# Minibinder mutants against a DUF2505 family protein

The target was a DUF2505 family protein from Myxococcota.

Target sequence: MASTRITQRFPCDEETFWRVIFFAEDFNRRLFLEHLKFDGWELTRYEENDDAIERTIAVKPVTGPLPGPIKKLVGNNLGYTEKGRYDKKTGRYRFTIIPNTLPEKVDISGEIHLEVPAEGQVDRVLELDVNCKVFGVGKLVEKRIIEDTKKSYDDSYGRMKDELAAQ

Starting binder sequence: SISKKSAKKIEKIIKKYEKKLLKLDKDMLKMIDTFVKMLKNGESLEKLSDVLAVMILKAIGGKSGNKDAMEFFEEVVEELEKNN

Predicted complex (target, then binder):
């Protein structure tokens, strides 16, 4: 089991962050496909009611073609599925990440909420938990997933601020 | 577990690629060392395959993927599939 907490500050109010950045399909599609250069980003489920927003996202990082023997072992891609629920009463988004390869061996879950340090500013707080059950190498996998998450958050931070500034 | 014949062939593949594998980063080398120890200890095909899959995913996720490591993994996967 490994955990991390990532806090990033954005120049907006809470409603704007959720609407313009976090739940904005068009922005997130551009972020992943154009800025991060991923092979796929797809919002496969989006449901909103008075209590919650629930979504499912299919994500495909760049992997290129895989040789046949490799593909048989790890599947068609390095992709993953995010399933999340935003609770409108608490303002907390809880999610799981289901990797396409070895999904029953890797448990990834997290929570995102906002804190308000000052008027016109929000801190997006991620708390992430990773548990890998692969014999002999589980701790190395957990470390890698946390490192990759930190890099992804760092790589996207500036682009998110640019989007807010263009409002 | 895999057959002794398959284990010997995989050990031969490891030796074939030894110089290329030593150029990989420290975390990948730890995973390969773990895989070799598991092979010699007669660990199950499922455990060997899981570790192999993790190593392949790490290699693919690295920039440009390591072509030499991918060739090694292809040969190991092919050998595992022949007898299972």
């Amino acid at each position: 089991m490994a955990s991390t907490r990532i806090t990033q500050r954005f120049p907006c109010d809470e409603e704007t962050f959720w609407r313009v950045i976090f739940f904005a399909e068009d922005f997130n599609r551009r972020l992943f496909l154009e800025h991060l250069k991923f092979d796929g980003w797809e919002l496969t489920r989006y449901e909103e009611n008075d209590d919650a927003i629930e979504r499912t996202i299919a994500v495909k990082p760049v992997t290129g073609p895989l040789p046949g023997p490799i593909k048989k072992l790890v599947g068609n891609n390095l992709g993953y599925t995010e399933k999340g629920r935003y609770d409108k009463k608490t303002g907390r988004y809880r999610f799981t990440i289901i990797p396409n390869t070895l999904p029953e061996k890797v448990d990834i879950s997290g929570e995102i909420h906002l804190e308000v340090p000052a008027e016109g500013q929000v801190d997006r707080v991620l708390e992430l938990d990773v548990n890998c059950k692969v014999f002999g190498v589980g701790k190395l996998v957990e470390k890698r997933i946390i490192e990759d998450t930190k890099k992804s958050y760092d790589d996207s931070y500036g682009r998110m601020k640019d989007e807010l500034a263009a409002q | 577990s895999i057959s002794k014949k398959s284990a010997k062939k995989i050990e031969k593949i490891i030796k074939k690629y030894e110089k290329k594998l030593l150029k990989l980063d420290k975390d990948m080398l730890k995973m390969i060392d773990t895989f070799v120890k598991m092979l010699k200890n007669g660990e199950s095909l499922e455990k060997l395959s899981d570790v192999l899959a993790v190593m392949i995913l790490k290699a693919i996720g690295g920039k440009s993927g390591n072509k030499d490591a991918m060739e090694f993994f292809e040969e190991v996967v092919e050998e595992l599939e022949k007898n299972n």

All structures and changes in binding described here were predicted by a computational model, and none was observed experimentally.

## The hydrophobic faces of binder helices 3 and 4

The first mutant, L57I in helix 3 of the binder, came out ahead of the starting design in the prediction. Leu57 had rested against target Val74, Leu78 and Thr101, and isoleucine kept the contacts with Leu78 and Thr101. Elsewhere, binder Asp50 gained a contact with target Val134, while binder Lys58 stopped packing against target Arg144. The two isomers are similarly hydrophobic, so the benefit may have come from a better fit of the branched shape. This mutant became the template, the design on which further changes were made.

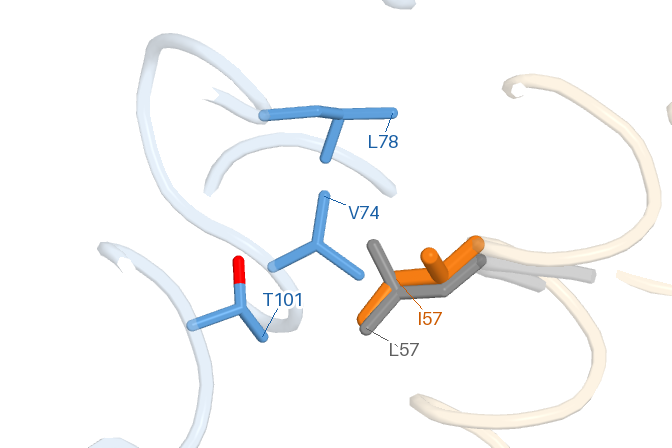
The L57I change beside target Val74, Leu78 and Thr101, with the old side chain in gray, the new one in orange and target residues in blue. Here and below, any dashes link polar atoms that lie close in one sampled model; the description keeps to bonds found in a majority of the models.

With M70F, in helix 4, the modelled interface deteriorated relative to the template. Both methionine and phenylalanine touched target Ile70, so the contacts did not explain the loss. A rigid ring may have fitted less easily than a flexible chain.

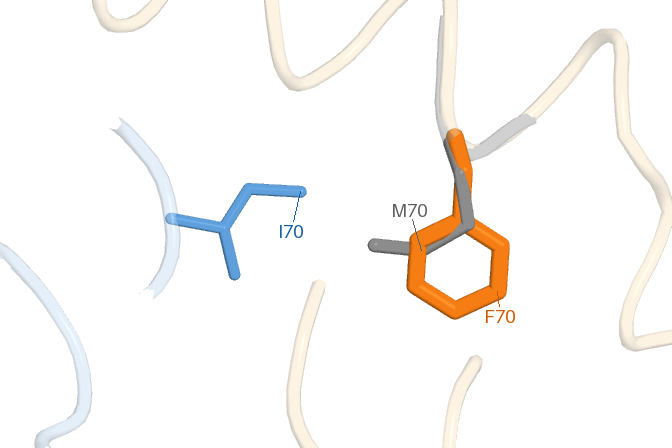
The M70F change with target Ile70.

## Along binder helix 3

The D50N mutant was predicted to bind far worse than the template. Binder Asp50 had formed a salt bridge with target Lys105 and lain against Val134, whereas the mutant could not be placed reliably on the target. Asparagine has nearly the shape of aspartate but no charge, which suggested that the charge mattered here.

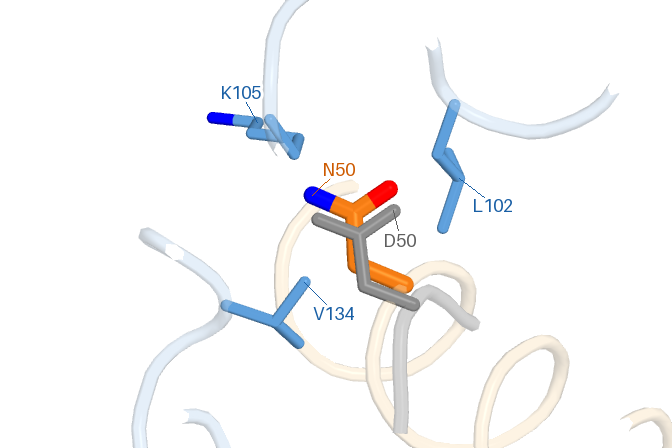
The D50N change near target Leu102, Lys105 and Val134.

D50A also came out far behind in the prediction, again with an uncertain binding position. Alanine suits a helix well, but its methyl group cannot pair with target Lys105. The result supported the inference that the carboxylate helped to hold the binder in place.

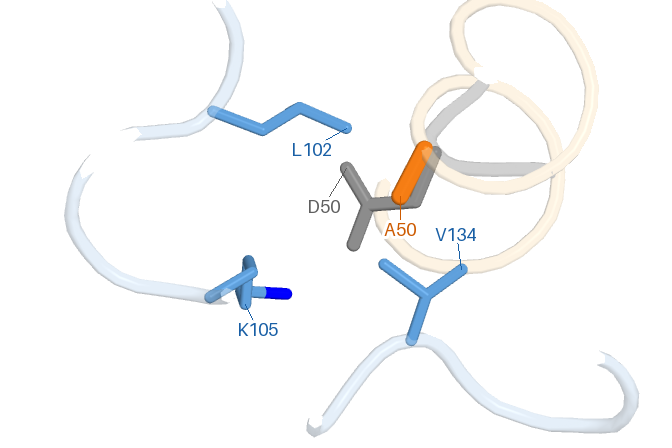
The D50A mutant laid onto the template's pose, with target Leu102, Lys105 and Val134.

The modelled interface deteriorated sharply with A53V. In the template, binder Ala53 sat against target Leu73 and Leu102; with valine, no dependable arrangement of the complex emerged. Although those neighbours are hydrophobic, there may have been no room between them for the added methyl groups.

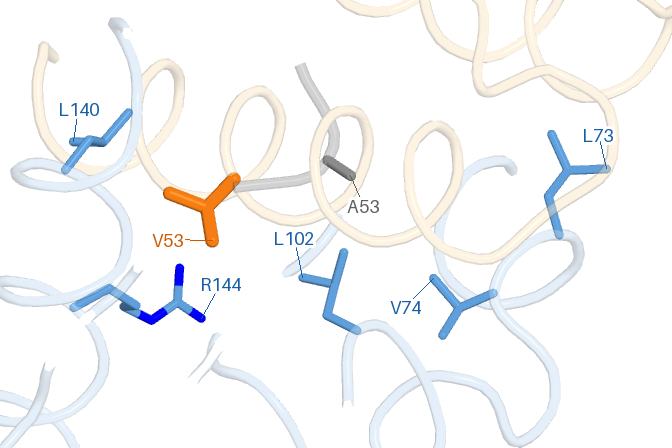
The A53V change among target Leu73, Val74, Leu102, Leu140 and Arg144.

L52Y was predicted to bind worse than the template. Binder Leu52 had made a nonpolar contact with target Leu73, and the tyrosine mutant's position on the target was uncertain. A broader, stiffer side chain ending in a hydroxyl may have been a poor match for this aliphatic site.

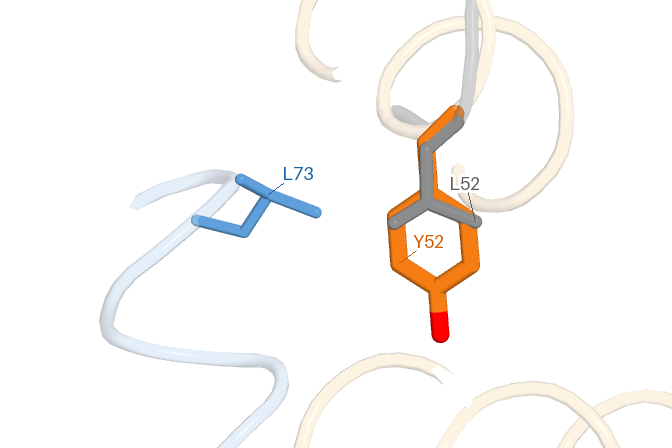
The L52Y change with target Leu73.

V51K fell far behind in the prediction. Binder Val51 had packed against Val137, in a hydrophobic loop of the target, and the mutant yielded no trustworthy model of the complex. Lysine probably brought a long, charged side chain to a surface that could not compensate for burying it.

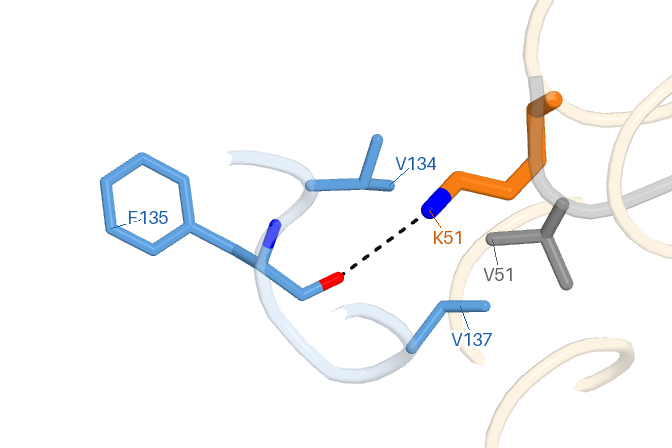
The V51K change near target Val134, Phe135 and Val137.

The K47L mutant was predicted to bind much worse. Binder Lys47 had lain against target Phe135, but with leucine the model could not settle on a binding position. Lysine can lay its methylene groups along an aromatic ring while keeping its charge in water, and the shorter, branched leucine may have been unable to do the same job.

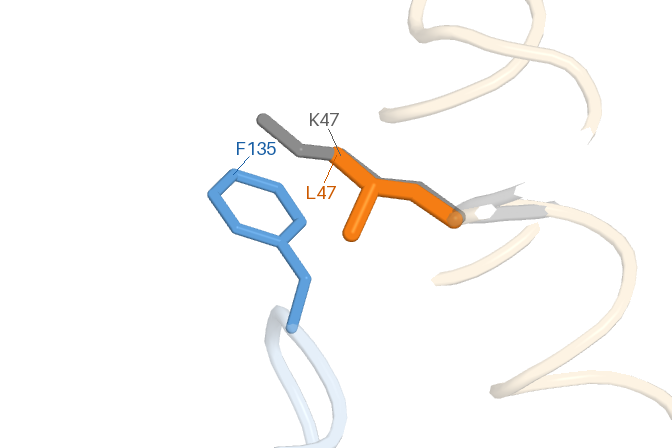
The K47L mutant laid onto the template's pose, with target Phe135.

With A53I, the modelled interface deteriorated severely. The fit of binder Ala53 against target Leu73 and Leu102 gave way to a complex of uncertain geometry. Isoleucine is larger still than valine, so this agreed with the idea of a tight space.

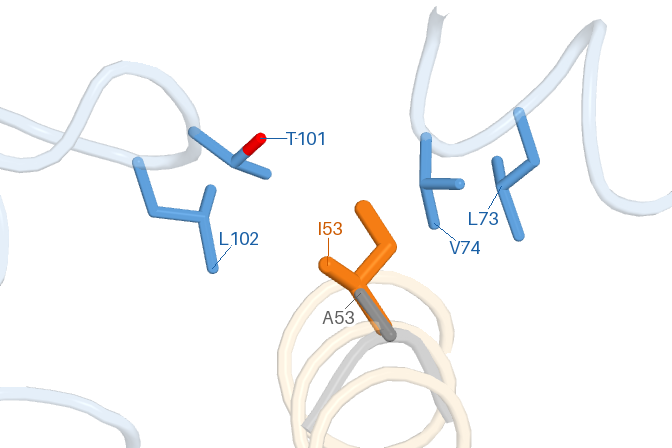
The A53I change among target Leu73, Val74, Thr101 and Leu102.

I60L came out behind the template in the prediction. At the end of helix 3, binder Ile60 had touched target Thr63, Leu66 and Leu78, whereas leucine kept no consistent contact with the target. Moving the branch point of the side chain apparently spoiled the fit, even though its size stayed the same.

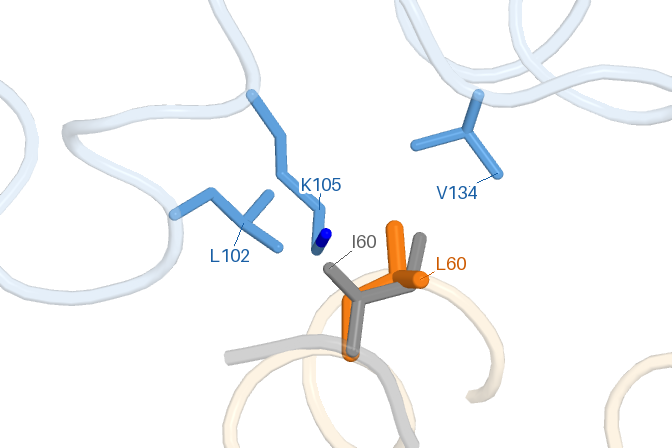
The I60L change, with the old binder laid onto the new pose and target Leu102, Lys105 and Val134 drawn.

A53P was predicted to bind far worse. As with the other replacements for binder Ala53, which lay against target Leu73 and Leu102, the complex could not be modelled with confidence. Proline is bulkier than alanine and lacks the backbone amide hydrogen that a helix needs, so it may have both crowded the site and distorted helix 3.

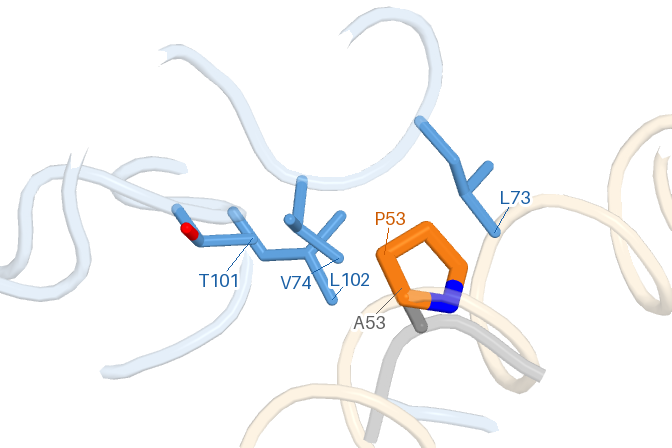
The A53P mutant laid onto the template's pose, with target Leu73, Val74, Thr101 and Leu102.

## Binder helix 2 and the loop after helix 3

The modelled interface deteriorated with T34Y, in helix 2. Binder Thr34 had sat against target Gly136 and Val137. The mutant adopted a different pose, in which Tyr34 met target Pro67, Pro69 and Ile70 instead. The large ring may not have fitted so close to the backbone of the original loop.

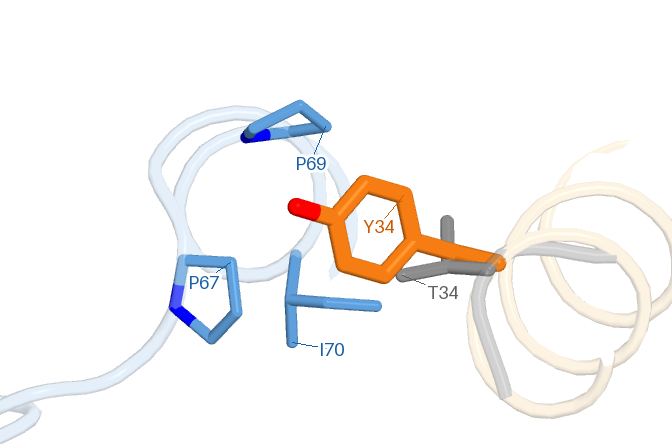
The T34Y change, with the old binder laid onto the new pose and target Pro67, Pro69 and Ile70 drawn.

G62V, in the loop after helix 3, came out ahead in the prediction. Neither glycine nor valine made a lasting contact with the target, so direct packing did not account for the gain. Valine restricts the backbone more than glycine does and may have steadied the loop. The change was kept, and the template now carried L57I and G62V.

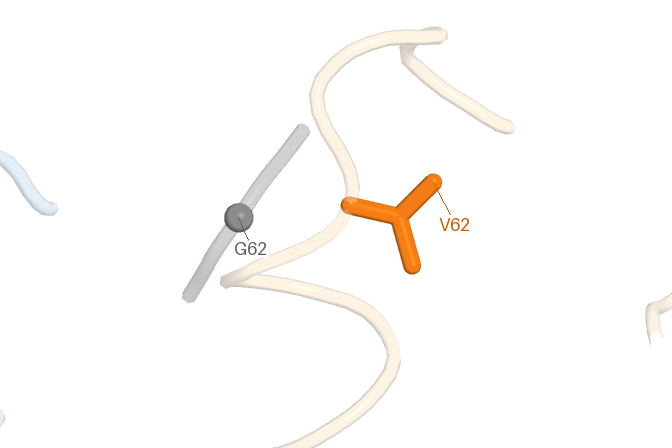
The G62V change, with no target residue near enough to be drawn.

## Binder helix 3 opposite target Lys105, Leu73 and Arg144

On this template, D50F was predicted to bind far worse. Phenylalanine gave up the salt bridge with target Lys105 and packed against Thr101, Leu102 and Val141. Binder Glu46 also gained contacts with target Thr101 and Leu102, as did binder Lys47 with Leu102. Meanwhile, binder Met31 lost target Val137, and binder Met38 and Glu43 lost Phe135. The binder seemed to have shifted away from that loop, and the new packing evidently did not repay the loss of the loop contacts and the charge pair.

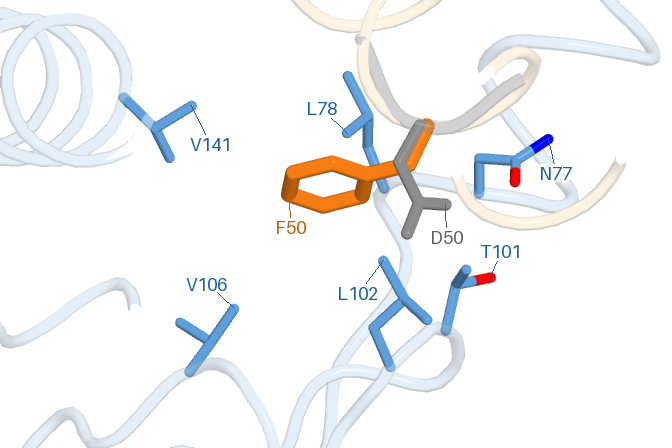
The D50F change, with the old binder laid onto the new pose and target Asn77, Leu78, Thr101, Leu102, Val106 and Val141 drawn.

L52Y, repeated on the template containing G62V, came out far behind in the prediction. Tyrosine retained the leucine's contact with target Leu73, and binder Val77 also reached that residue. However, binder Ala53 lost Leu73, binder Glu74 lost target Ile70, and binder Asp27 came close to the like charge of target Glu147. The ring may have pushed its neighbours out of position, which would fit both results for this change.

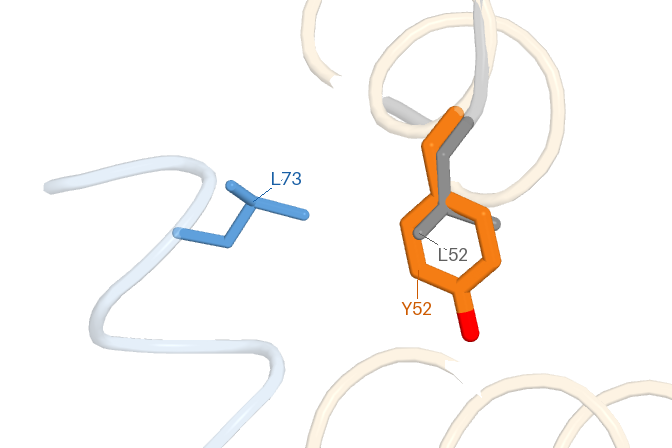
The L52Y change on the template containing G62V, with target Leu73.

The modelled interface improved with K58I. Binder Lys58 had placed a positive charge near target Arg144, whereas isoleucine packed against the arginine. Binder Asp25 and Asp27 also formed salt bridges with Arg144. Removing the repulsion probably freed the arginine to pair with these acids. That apparently outweighed the approach of Asp27 to target Glu147 and the lost contacts of binder Val54 with target Val137 and of binder Glu74 with target Ile70. K58I joined L57I and G62V in the template.

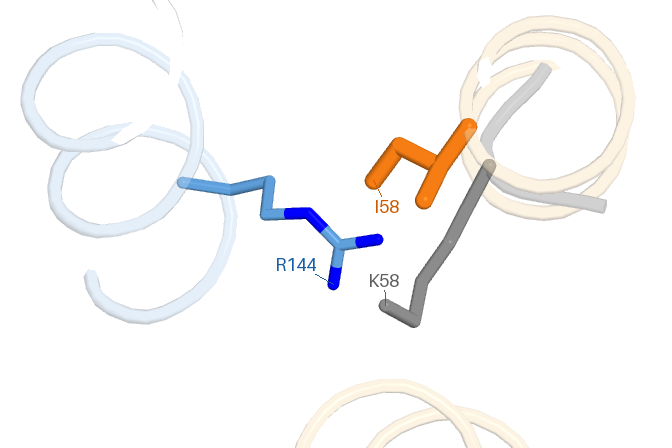
The K58I change with target Arg144.

## Binder helix 4 beside the target's prolines

E74Q left the modelled interface essentially unchanged. Binder Glu74 had touched target Pro67 and Pro69, while glutamine touched only Pro67. Prolines offer no charged partner, which may be why a neutral side chain of similar size did about as well. The change was not carried forward.

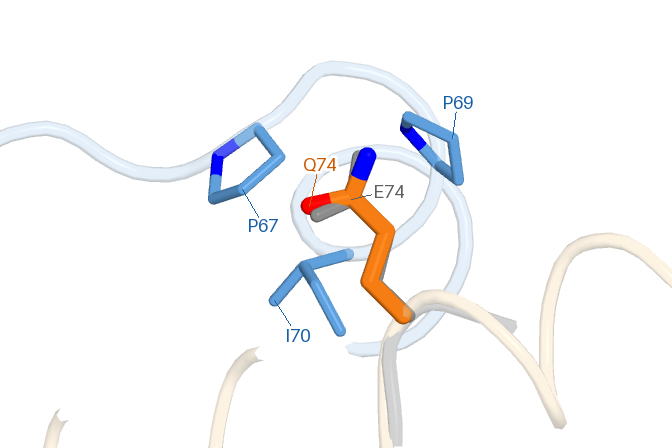
The E74Q change near target Pro67, Pro69 and Ile70.

## The interface as a whole

The best design combined L57I, K58I and G62V. It was predicted to bind far better than the starting design, and its interface was modelled with confidence.

Final binder sequence: SISKKSAKKIEKIIKKYEKKLLKLDKDMLKMIDTFVKMLKNGESLEKLSDVLAVMIIIAIGVKSGNKDAMEFFEEVVEELEKNN

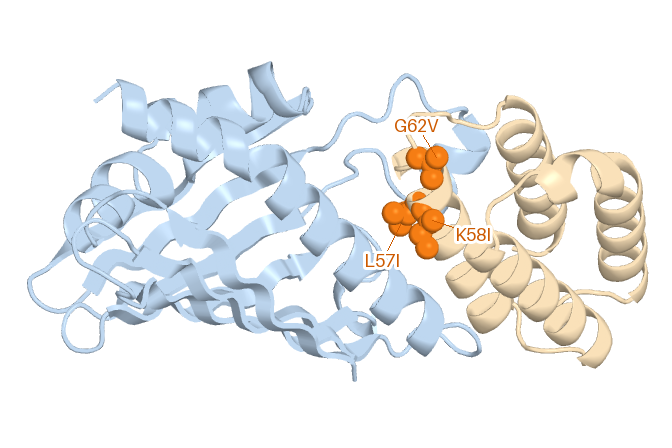
The whole final complex, with the target in pale blue, the binder in pale orange and the side chains that differ from the start as orange spheres.

The predictions favored a closely fitted aliphatic face on binder helix 3. This meant a small alanine at position 53 and leucine at 52 against target Leu73, valine at 51 against Val137, isoleucine at 57 beside Thr101, and isoleucine at 60 against Thr63, Leu66 and Leu78. The target loop from Val134 to Val137 was best served by keeping binder Thr34 and Lys47 as well.

Around that face, the predictions favored aspartate at binder position 50 to pair with target Lys105, and a nonpolar residue at 58 beside target Arg144, with binder Asp25 and Asp27 close enough to form salt bridges. Valine was preferred to glycine at loop position 62, while position 74 accepted glutamate or glutamine. The features to avoid, according to the predictions, were larger side chains or proline at 53, loss of the acid at 50, positive charge at 51 or 58, leucine at 47 or 60, and aromatic rings at 34, 50, 52 or 70.